# Mutational analysis of a minibinder to an IrrE N-terminal-like protein

The target is an IrrE N-terminal-like domain-containing protein from Thermoanaerobacteraceae.

Target sequence: MNIKTIAEEIYNMYHTRDPREIVNYMGGVVVYTNHLDNNILGLSTVTNNNLWIIGVNSKIHNSQLVRFVIAHEIGHKVLHGLSSDTFLKRNTLFNLGKLENQADEFALNLLYSDEDLKDILEYVGSELFCTAFKINHSVFEKVVRERLLKSEI

Starting binder sequence: SDNLKENYLLIKASNGSRYKVTFKSKKDGPGKISKETAIKILKLGSKLIKADKIKDEKKREKEIKKLLKKLVKVLKEYYQDKDISDDATFTKI

Modelled complex:
């Protein structure tokens, strides 16, 4: 599974990196609420008739973190499916960390252009960025390697 | 009334926890949802997740059952299906 390619396909299909617009085009709804538990940044739900709701904790004040939370949930929808069959097949204990890392990898590839990634590296640094967004550093390094360090063709 | 379909609401929290609400309905729902109804579902989902962490089994089961009844009421409105039964289940998966 090439997550970079899948994220590029979403960008090419909808002509936007804005995760709120992408959710809308995909038939979902994003809502902000103070009714989520304090330790939950986001909560997503889907039904078997493809109703898709992404709840974002309204206590999040960092707009870039909000965008990342939504993009992460798009990653789960696209990569892991929220249908009963896909959800059950991928719901094993040893796979949970892998699924979260895959959704983070998707979000990084969806949200950030090559210039955005270069700016993050130059002005923030990978260590601080990953700590602030709670991203496994190896996931961020993979994205950088694939997009900024790999030669072409 | 005799061809109820099994339906589900899958709930994923940002901490990686995953849950399933099962219920039966005759109808598939309208496909669109108001923000108000979406917030009701999210609120009850968050409360169900919190209730699942209650250590006393009797208190946990009582609270989950109470919350599921409230969620079924919201689902009846959304699905426009009065026959959704009160025997919905909530499980961590």
């Amino acid at each position: 599974m090439n997550i970079k390619t899948i994220a590029e396909e979403i960008y090419n299909m909808y002509h936007t990196r804005d995760p709120r617009e992408i959710v809308n085009y995909m038939g979902g709804v994003v809502v902000y609420t103070n009714h989520l538990d304090n330790n939950i940044l986001g909560l997503s739900t889907v039904t078997n008739n493809n109703l898709w709701i992404i709840g974002v904790n309204s206590k999040i004040h960092n707009s870039q973190l909000v965008r990342f939370v939504i993009a992460h949930e798009i990653g789960h929808k696209v990569l892991h499916g929220l249908s009963s069959d896909t959800f059950l097949k991928r719901n094993t204990l040893f796979n949970l960390g892998k699924l979260e890392n895959q959704a983070d990898e998707f979000a990084l590839n969806l949200l950030y252009s090559d210039e955005d990634l270069k700016d993050i590296l130059e002005y923030v640094g990978s260590e601080l960025f990953c700590t602030a967004f709670k991203i496994n550093h190896s996931v961020f390094e993979k994205v950088v390697r694939e997009r900024l360090l790999k030669s072409e063709i | 009334s005799d061809n109820l379909k099994e339906n589900y609401l899958l709930i994923k929290a940002s901490n990686g926890s995953r849950y399933k609400v099962t219920f039966k309905s005759k109808k598939d729902g309208p496909g669109k949802i108001s923000k108000e109804t979406a917030i009701k579902i999210l609120k009850l989902g968050s409360k169900l997740i919190k209730a699942d962490k209650i250590k006393d089994e009797k208190k946990r089961e009582k609270e989950i059952k109470k919350l599921l009844k409230k969620l079924v009421k919201v689902l009846k409105e959304y699905y426009q299906d009065k026959d959704i039964s009160d025997d919905a289940t909530f499980t961590k998966i």

All structures and changes in binding described here come from computational prediction, not laboratory measurement.

## The first strand and its neighbours

The first step combines N7D, L9P and Y19L. In the binder's first strand, Asn7 hydrogen-bonds to target Asn48 and Leu9 rests on target Thr45; Tyr19, in the second strand, grazes target Phe87. Predicted affinity decreases, and the starting design remains the parent sequence. None of the new residues holds a steady contact. Proline, which lacks a backbone NH, probably suits this strand poorly.

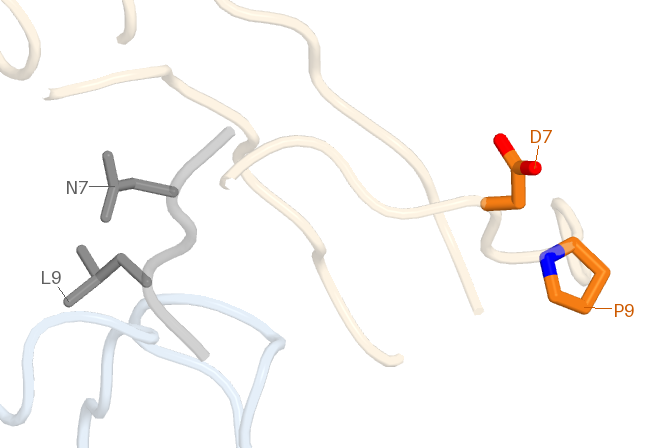
N7D and L9P, with the old binder overlaid on the new pose, old side chains gray and new ones orange; target residues, blue elsewhere, are too distant to appear. Only one of the repeated predictions is pictured each time, with dashes for its possible hydrogen bonds; the discussion ignores those that don't recur across predictions.

E6M, S14D and I93H alter a residue near target Asn48, a loop serine hydrogen-bonded to the backbone of target Leu41 and Gly42, and a terminal residue against target Phe87. Predicted affinity is essentially unchanged, so the parent stays. Asp14 still bonds to both backbone positions, which may explain the tolerance, while His93's added contacts bring no evident gain.

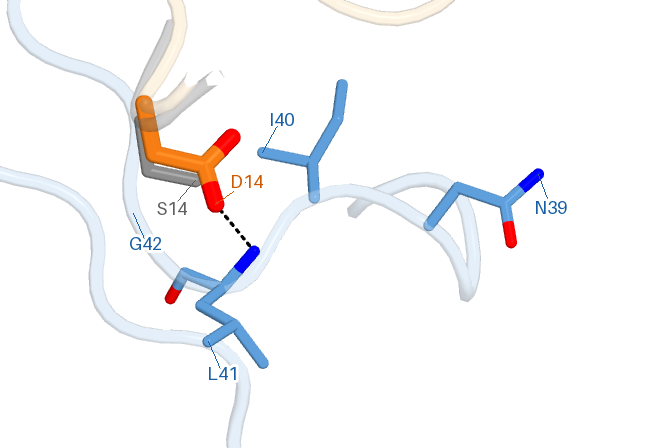
S14D beside target Asn39, Ile40, Leu41 and Gly42.

Next, N7Q lengthens the amide bonded to target Asn48, and G45A adds a methyl group to the first helix near target Leu43. Predicted binding is stronger, and both mutations enter the parent sequence. Gln7 keeps the hydrogen bond, and binder Tyr8 gains backbone pairing with Asn48. Better strand pairing or alanine's preference for helices could be responsible.

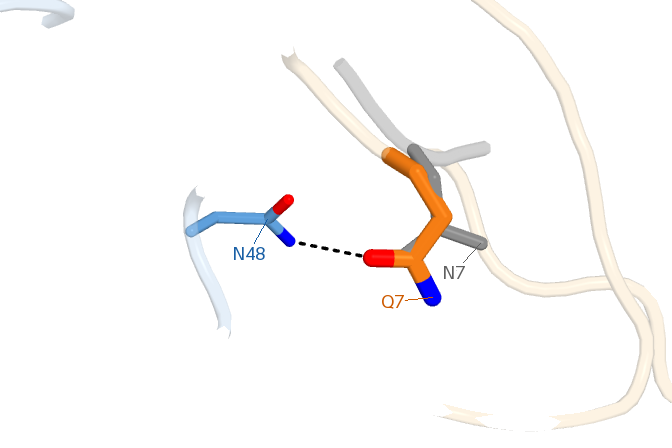
N7Q with target Asn48.

## The hydrophobic face and the strand edge

I11V shortens a strand residue lying on target Leu43 and Thr45, while I33M replaces a loop residue against target Leu51 and Ile53. Predicted affinity falls sharply, and both are discarded. The new residues reach the same partners as the old, so the contacts do not explain the loss.

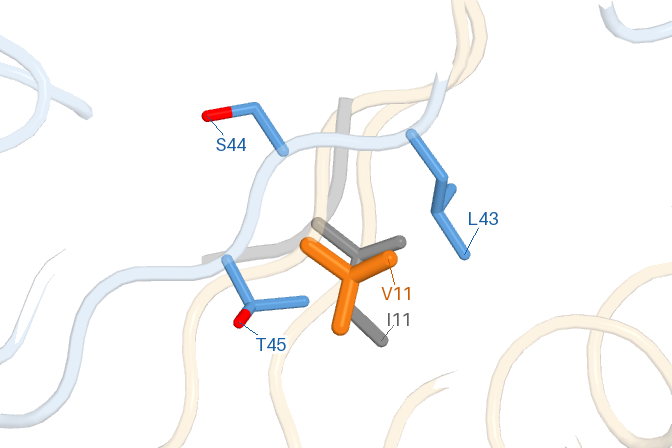
I11V near target Leu43, Ser44 and Thr45.

L42F and K53E both lie in the binder's first helix, where Leu42 sits against target Leu43, Ile53 and Gly55, and Lys53 brushes target Asn39. By the model, this variant is much less likely to bind, and it is dropped. Phe42 leaves Ile53 for target Val31, Thr33 and Leu36, while Glu53 approaches the like-charged target Asp37. Excess bulk and repulsion are both plausible causes.

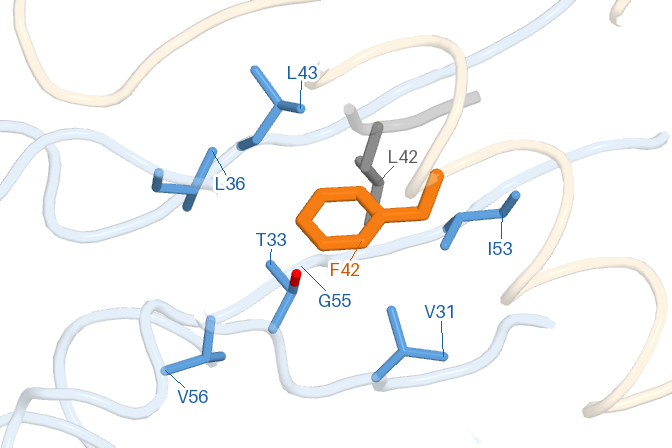
L42F among target Val31, Thr33, Leu36, Leu43, Ile53 and Gly55.

Y8F and L10Y change strand residues whose backbones pair with target Asn48 and Val46, respectively; Leu10 also touches target Ser84. Predicted binding stays about level, and neither is adopted. Both pairings survive, and Tyr10 adds a hydrogen bond to target Asp85 without apparent benefit, suggesting that the backbone matters more here.

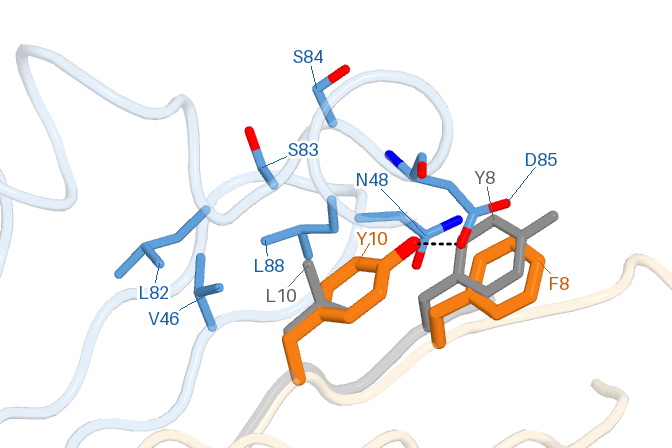
L10Y and Y8F near target Val46, Asn48 and Asp85.

The following step introduces N3D, K12N and A88P. Binder Asn3 and Ala88 have no steady target partners, but Lys12 pairs with the backbone of target Ser44, hydrogen-bonds to target His72 and His76, and forms salt bridges with target Glu73 and Glu100. Predicted affinity increases, and all three are carried forward. Asn12 retains only the Ser44 pairing and contact with His76. The salt bridges thus appear dispensable, though the gain could come from the loop mutations, which still make no steady contact.

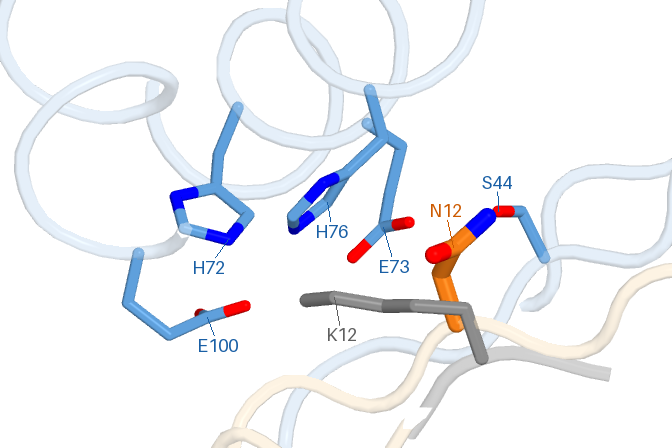
K12N with target Ser44, His72, Glu73, His76 and Glu100.

E6F, N12P and S14L replace a residue skirting target Asn48, the asparagine paired with target Ser44, and the serine bonded to target Leu41 and Gly42. Predicted binding is far weaker, so the parent is retained. Although Phe6 gains a backbone bond to Asn48, Pro12 loses the Ser44 pairing and Leu14 loses the loop's hydrogen bonds. This end of the strand probably comes unfastened.

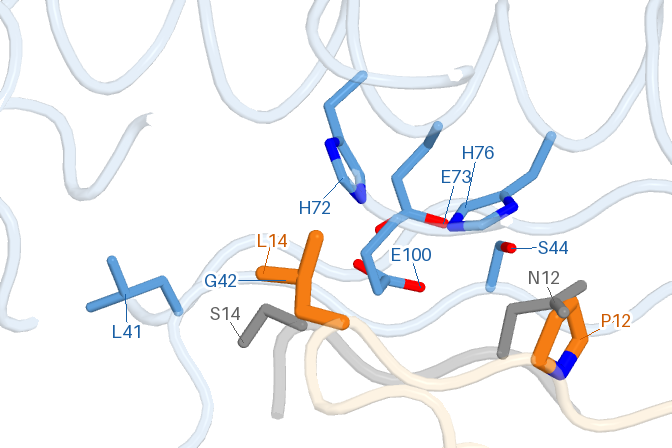
S14L and N12P near target Leu41, Gly42 and Ser44.

L10F, D28E and I41M affect residues that meet, in turn, the target's Val46 backbone, its Asn49, and its Thr45 and Ile53. Predicted affinity hardly moves, and the set is not kept. Phe10 preserves the pairing, Glu28 loosens from Asn49, and Met41 trades Thr45 for target Leu51, apparently an even exchange overall.

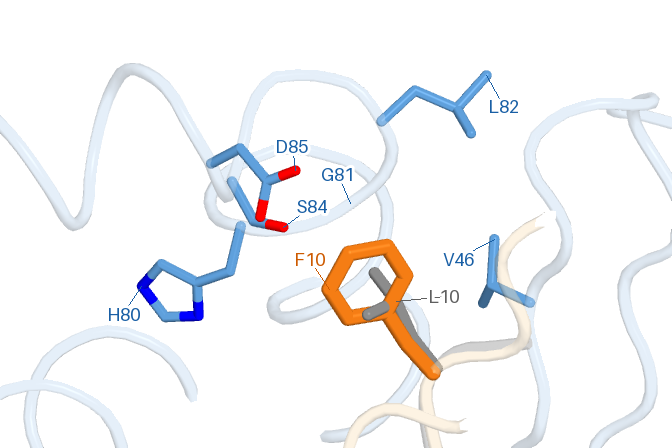
L10F near target Val46, His80, Gly81 and Leu82.

## The loops and the helix contacts

P30T, I33V and S85D all fall in binder loops, and only Ile33 has a steady partner, target Leu51. Predicted affinity is higher, making this variant the parent sequence. Val33 still touches Leu51, while binder Gly29 and Tyr78 gain hydrogen bonds to target Asn49. Removing the proline or trimming the isoleucine may let the loop settle closer, but their effects are not separated.

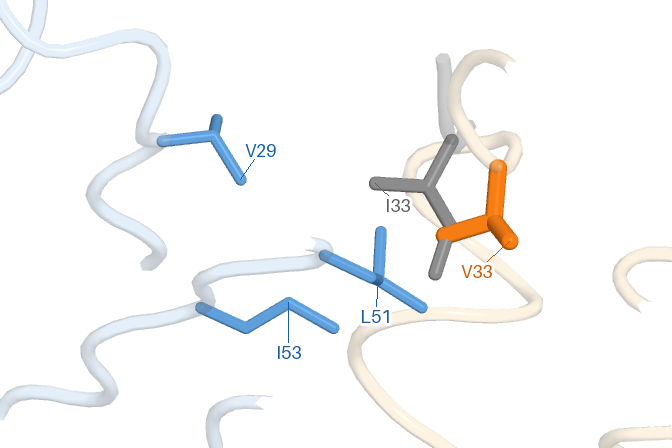
I33V beside target Val29, Leu51 and Ile53.

Y8F now accompanies S46I and Y79R. Binder Tyr8 contacts target Asn48 and Leu82, Ser46 touches target Leu36 and bonds to the backbone of target Asp37, and Tyr79 lies loosely beside target Thr47 to Asn49. The combination is expected to reduce affinity greatly and is rejected. Arg79 bonds to Asn49, but Ile46 has no hydroxyl to offer Asp37. Since Y8F was tolerated earlier, the helix mutations are the likelier causes.

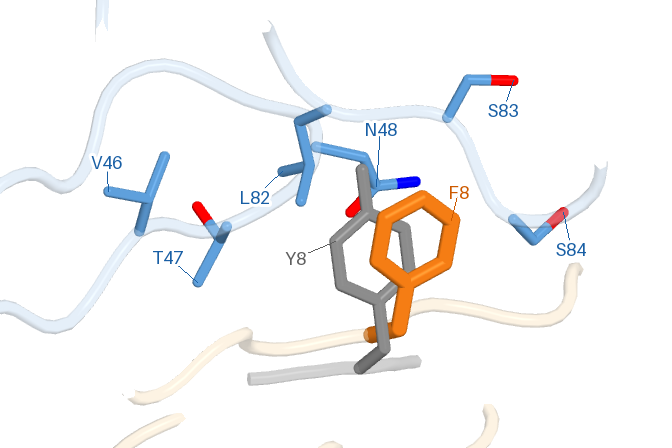
Y8F near target Val46, Thr47, Asn48 and Leu82.

Another step joins L10S, G29Q and L42W. Binder Leu10 lies against target Val46, Gly81 and Leu82, Gly29 bonds to target Asn49, and Leu42 covers target Leu43, Ile53 and Gly55. Predicted affinity decreases steeply, leaving the parent in place. Ser10 keeps only its backbone pairing, Gln29 loses the Asn49 bond, and Trp42 abandons Ile53 as phenylalanine did. Any of these could contribute.

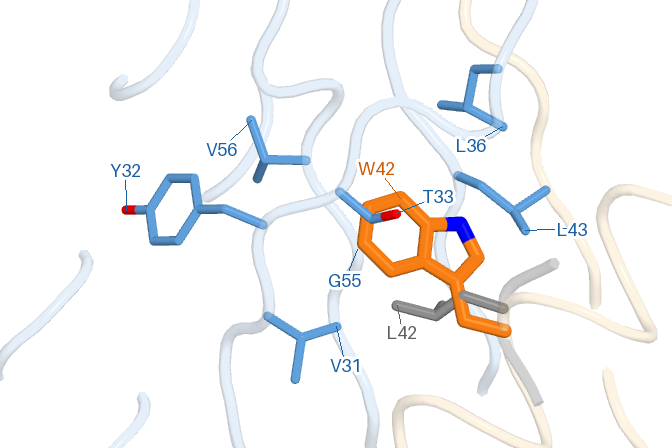
L42W among target Val31, Thr33, Leu36, Leu43 and Gly55.

L10F, N12F and A13L enlarge strand residues that touch target Val46, Gly81 and Leu82 (Leu10), target Ser44 and His76 (Asn12), and target Ile40 (Ala13). Predicted binding is weaker, and none is retained. Both phenylalanines reach target Val46 and Phe87, Phe12 leaves His76, and Leu13 shifts to target Leu43. L10F was tolerated before, so the added bulk at 12 or 13 may be the difficulty.

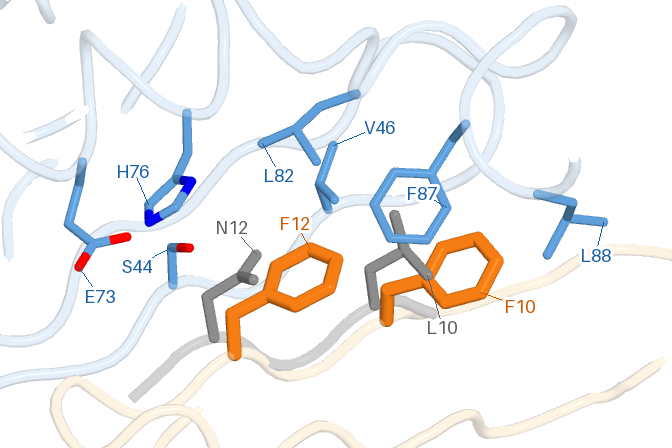
L10F and N12F near target Val46, His76, Leu82 and Phe87.

K32R changes a loop lysine bonded to the backbone of target Gly27, and K43N a helix lysine resting on target His35. Predicted affinity is much lower, and the parent stands. Arg32 bonds instead to the backbone of target Asn24, and Asn43 adds a bond to target Thr33. Binder Tyr8 and Leu10 lose target Leu82, but the local contacts offer no clear reason for so large a drop.

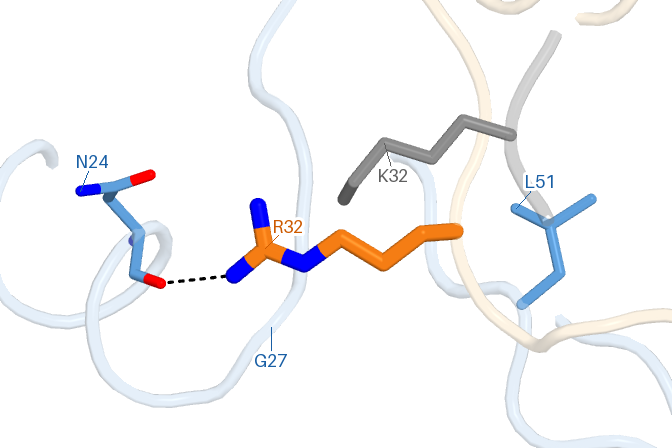
K32R near target Asn24, Gly27 and Leu51.

## The second strand and the first helix

In G16K, R18Q and L42K, binder Gly16 lies near target Glu100, Arg18 bonds to the backbone of target His80 and touches target Leu99, and Leu42 occupies the patch of target Leu43, Ile53 and Gly55. The model makes binding far less likely, and the variant is set aside. Lys16 reaches Glu100, while Gln18 leaves His80 for target Leu96. Lys42 finds hydrogen bonds to target Leu43, Thr45 and Ile53, but these may not repay burying a charge.

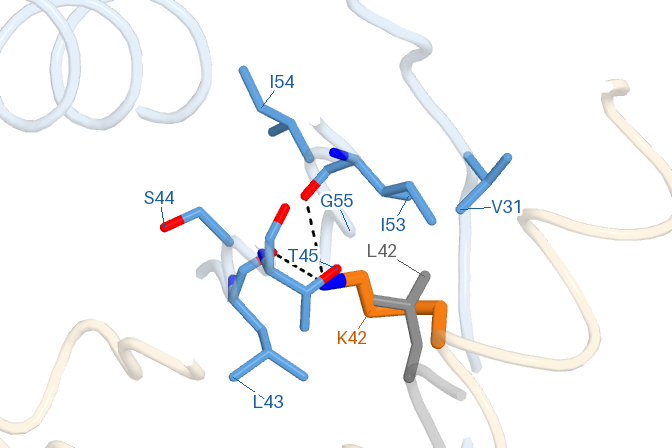
L42K among target Leu43, Thr45, Ile53 and Gly55.

L9S, R18L and I41M replace the binder's leucine on target Thr45 and Thr47, its arginine bonded to target His80, and its isoleucine on target Thr45 and Ile53. Predicted affinity is lower, so these are also left out. Ser9 only skims the threonines, Leu18 moves to target Leu96, and Met41 touches only target Leu51. As I41M was previously tolerated, the lost contacts at 9 and 18 seem more important.

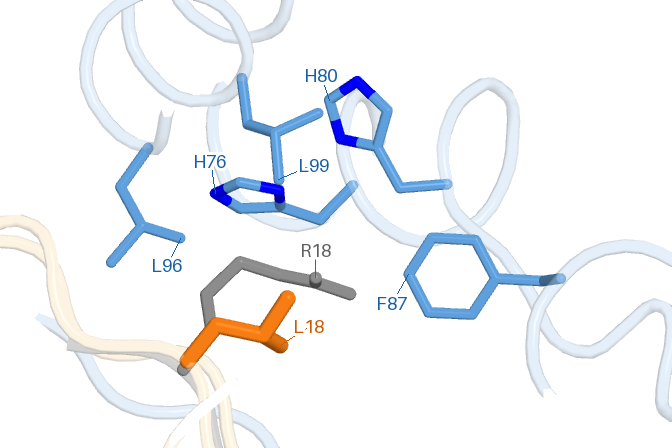
R18L near target His76, His80, Leu96 and Leu99.

V33Y, K43F and K53Q alter binder residues that touch target Leu51, rest on target His35, and brush target Asn39, respectively. Predicted binding weakens markedly, and the parent is unchanged. Tyr33 spreads onto target Val29 and Ile53, Phe43 stays on His35, and Gln53 makes no steady contact. The tyrosine may crowd its site, although the lost lysines could also matter.

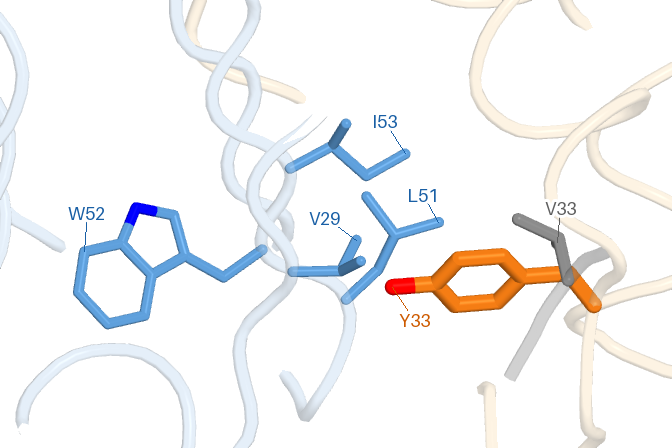
V33Y against target Val29, Leu51 and Ile53.

## The resulting interface

The best design carries N3D, N7Q, K12N, P30T, I33V, G45A, S85D and A88P. Its predicted affinity is much higher than that of the start, and its interface is modelled with confidence.

Final binder sequence: SDDLKEQYLLINASNGSRYKVTFKSKKDGTGKVSKETAIKILKLASKLIKADKIKDEKKREKEIKKLLKKLVKVLKEYYQDKDIDDDPTFTKI

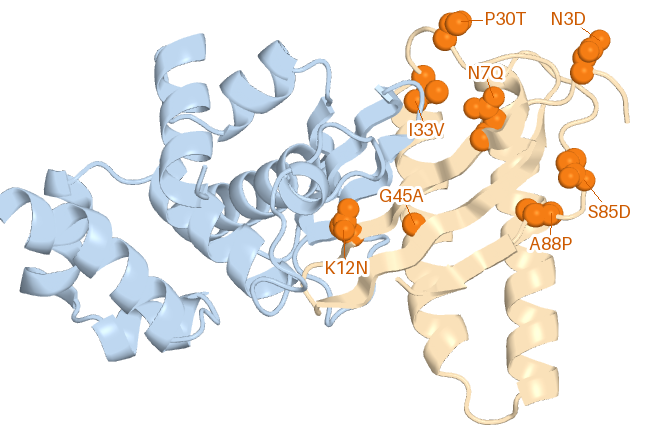
The final complex, target pale blue and binder pale orange, with side chains that differ from the start as orange spheres.

Because mutations came in groups, preferences at single positions remain inferences. The predictions favor an unbroken strand and loop in which binder residues 8, 10, 12 and 14 pair with the backbone of target Asn48, Val46, Ser44 and Gly42. They favor an amide at 7, leucine at 9, a sizeable hydrophobic or aromatic residue at 10, asparagine at 12, and a small polar residue at 14.

Against target Leu43, Leu51 and Ile53, the model prefers moderate aliphatic side chains, particularly the binder's Leu42 and Val33. Around them, it favors keeping binder Arg18 for target His80, Gly29 for target Asn49, Lys43 for target His35, and Ser46 for target Asp37. The predictions argue against proline in the pairing strand, aromatic or charged residues at 42, long or bulky residues at 33, and added negative charge near target Asp37.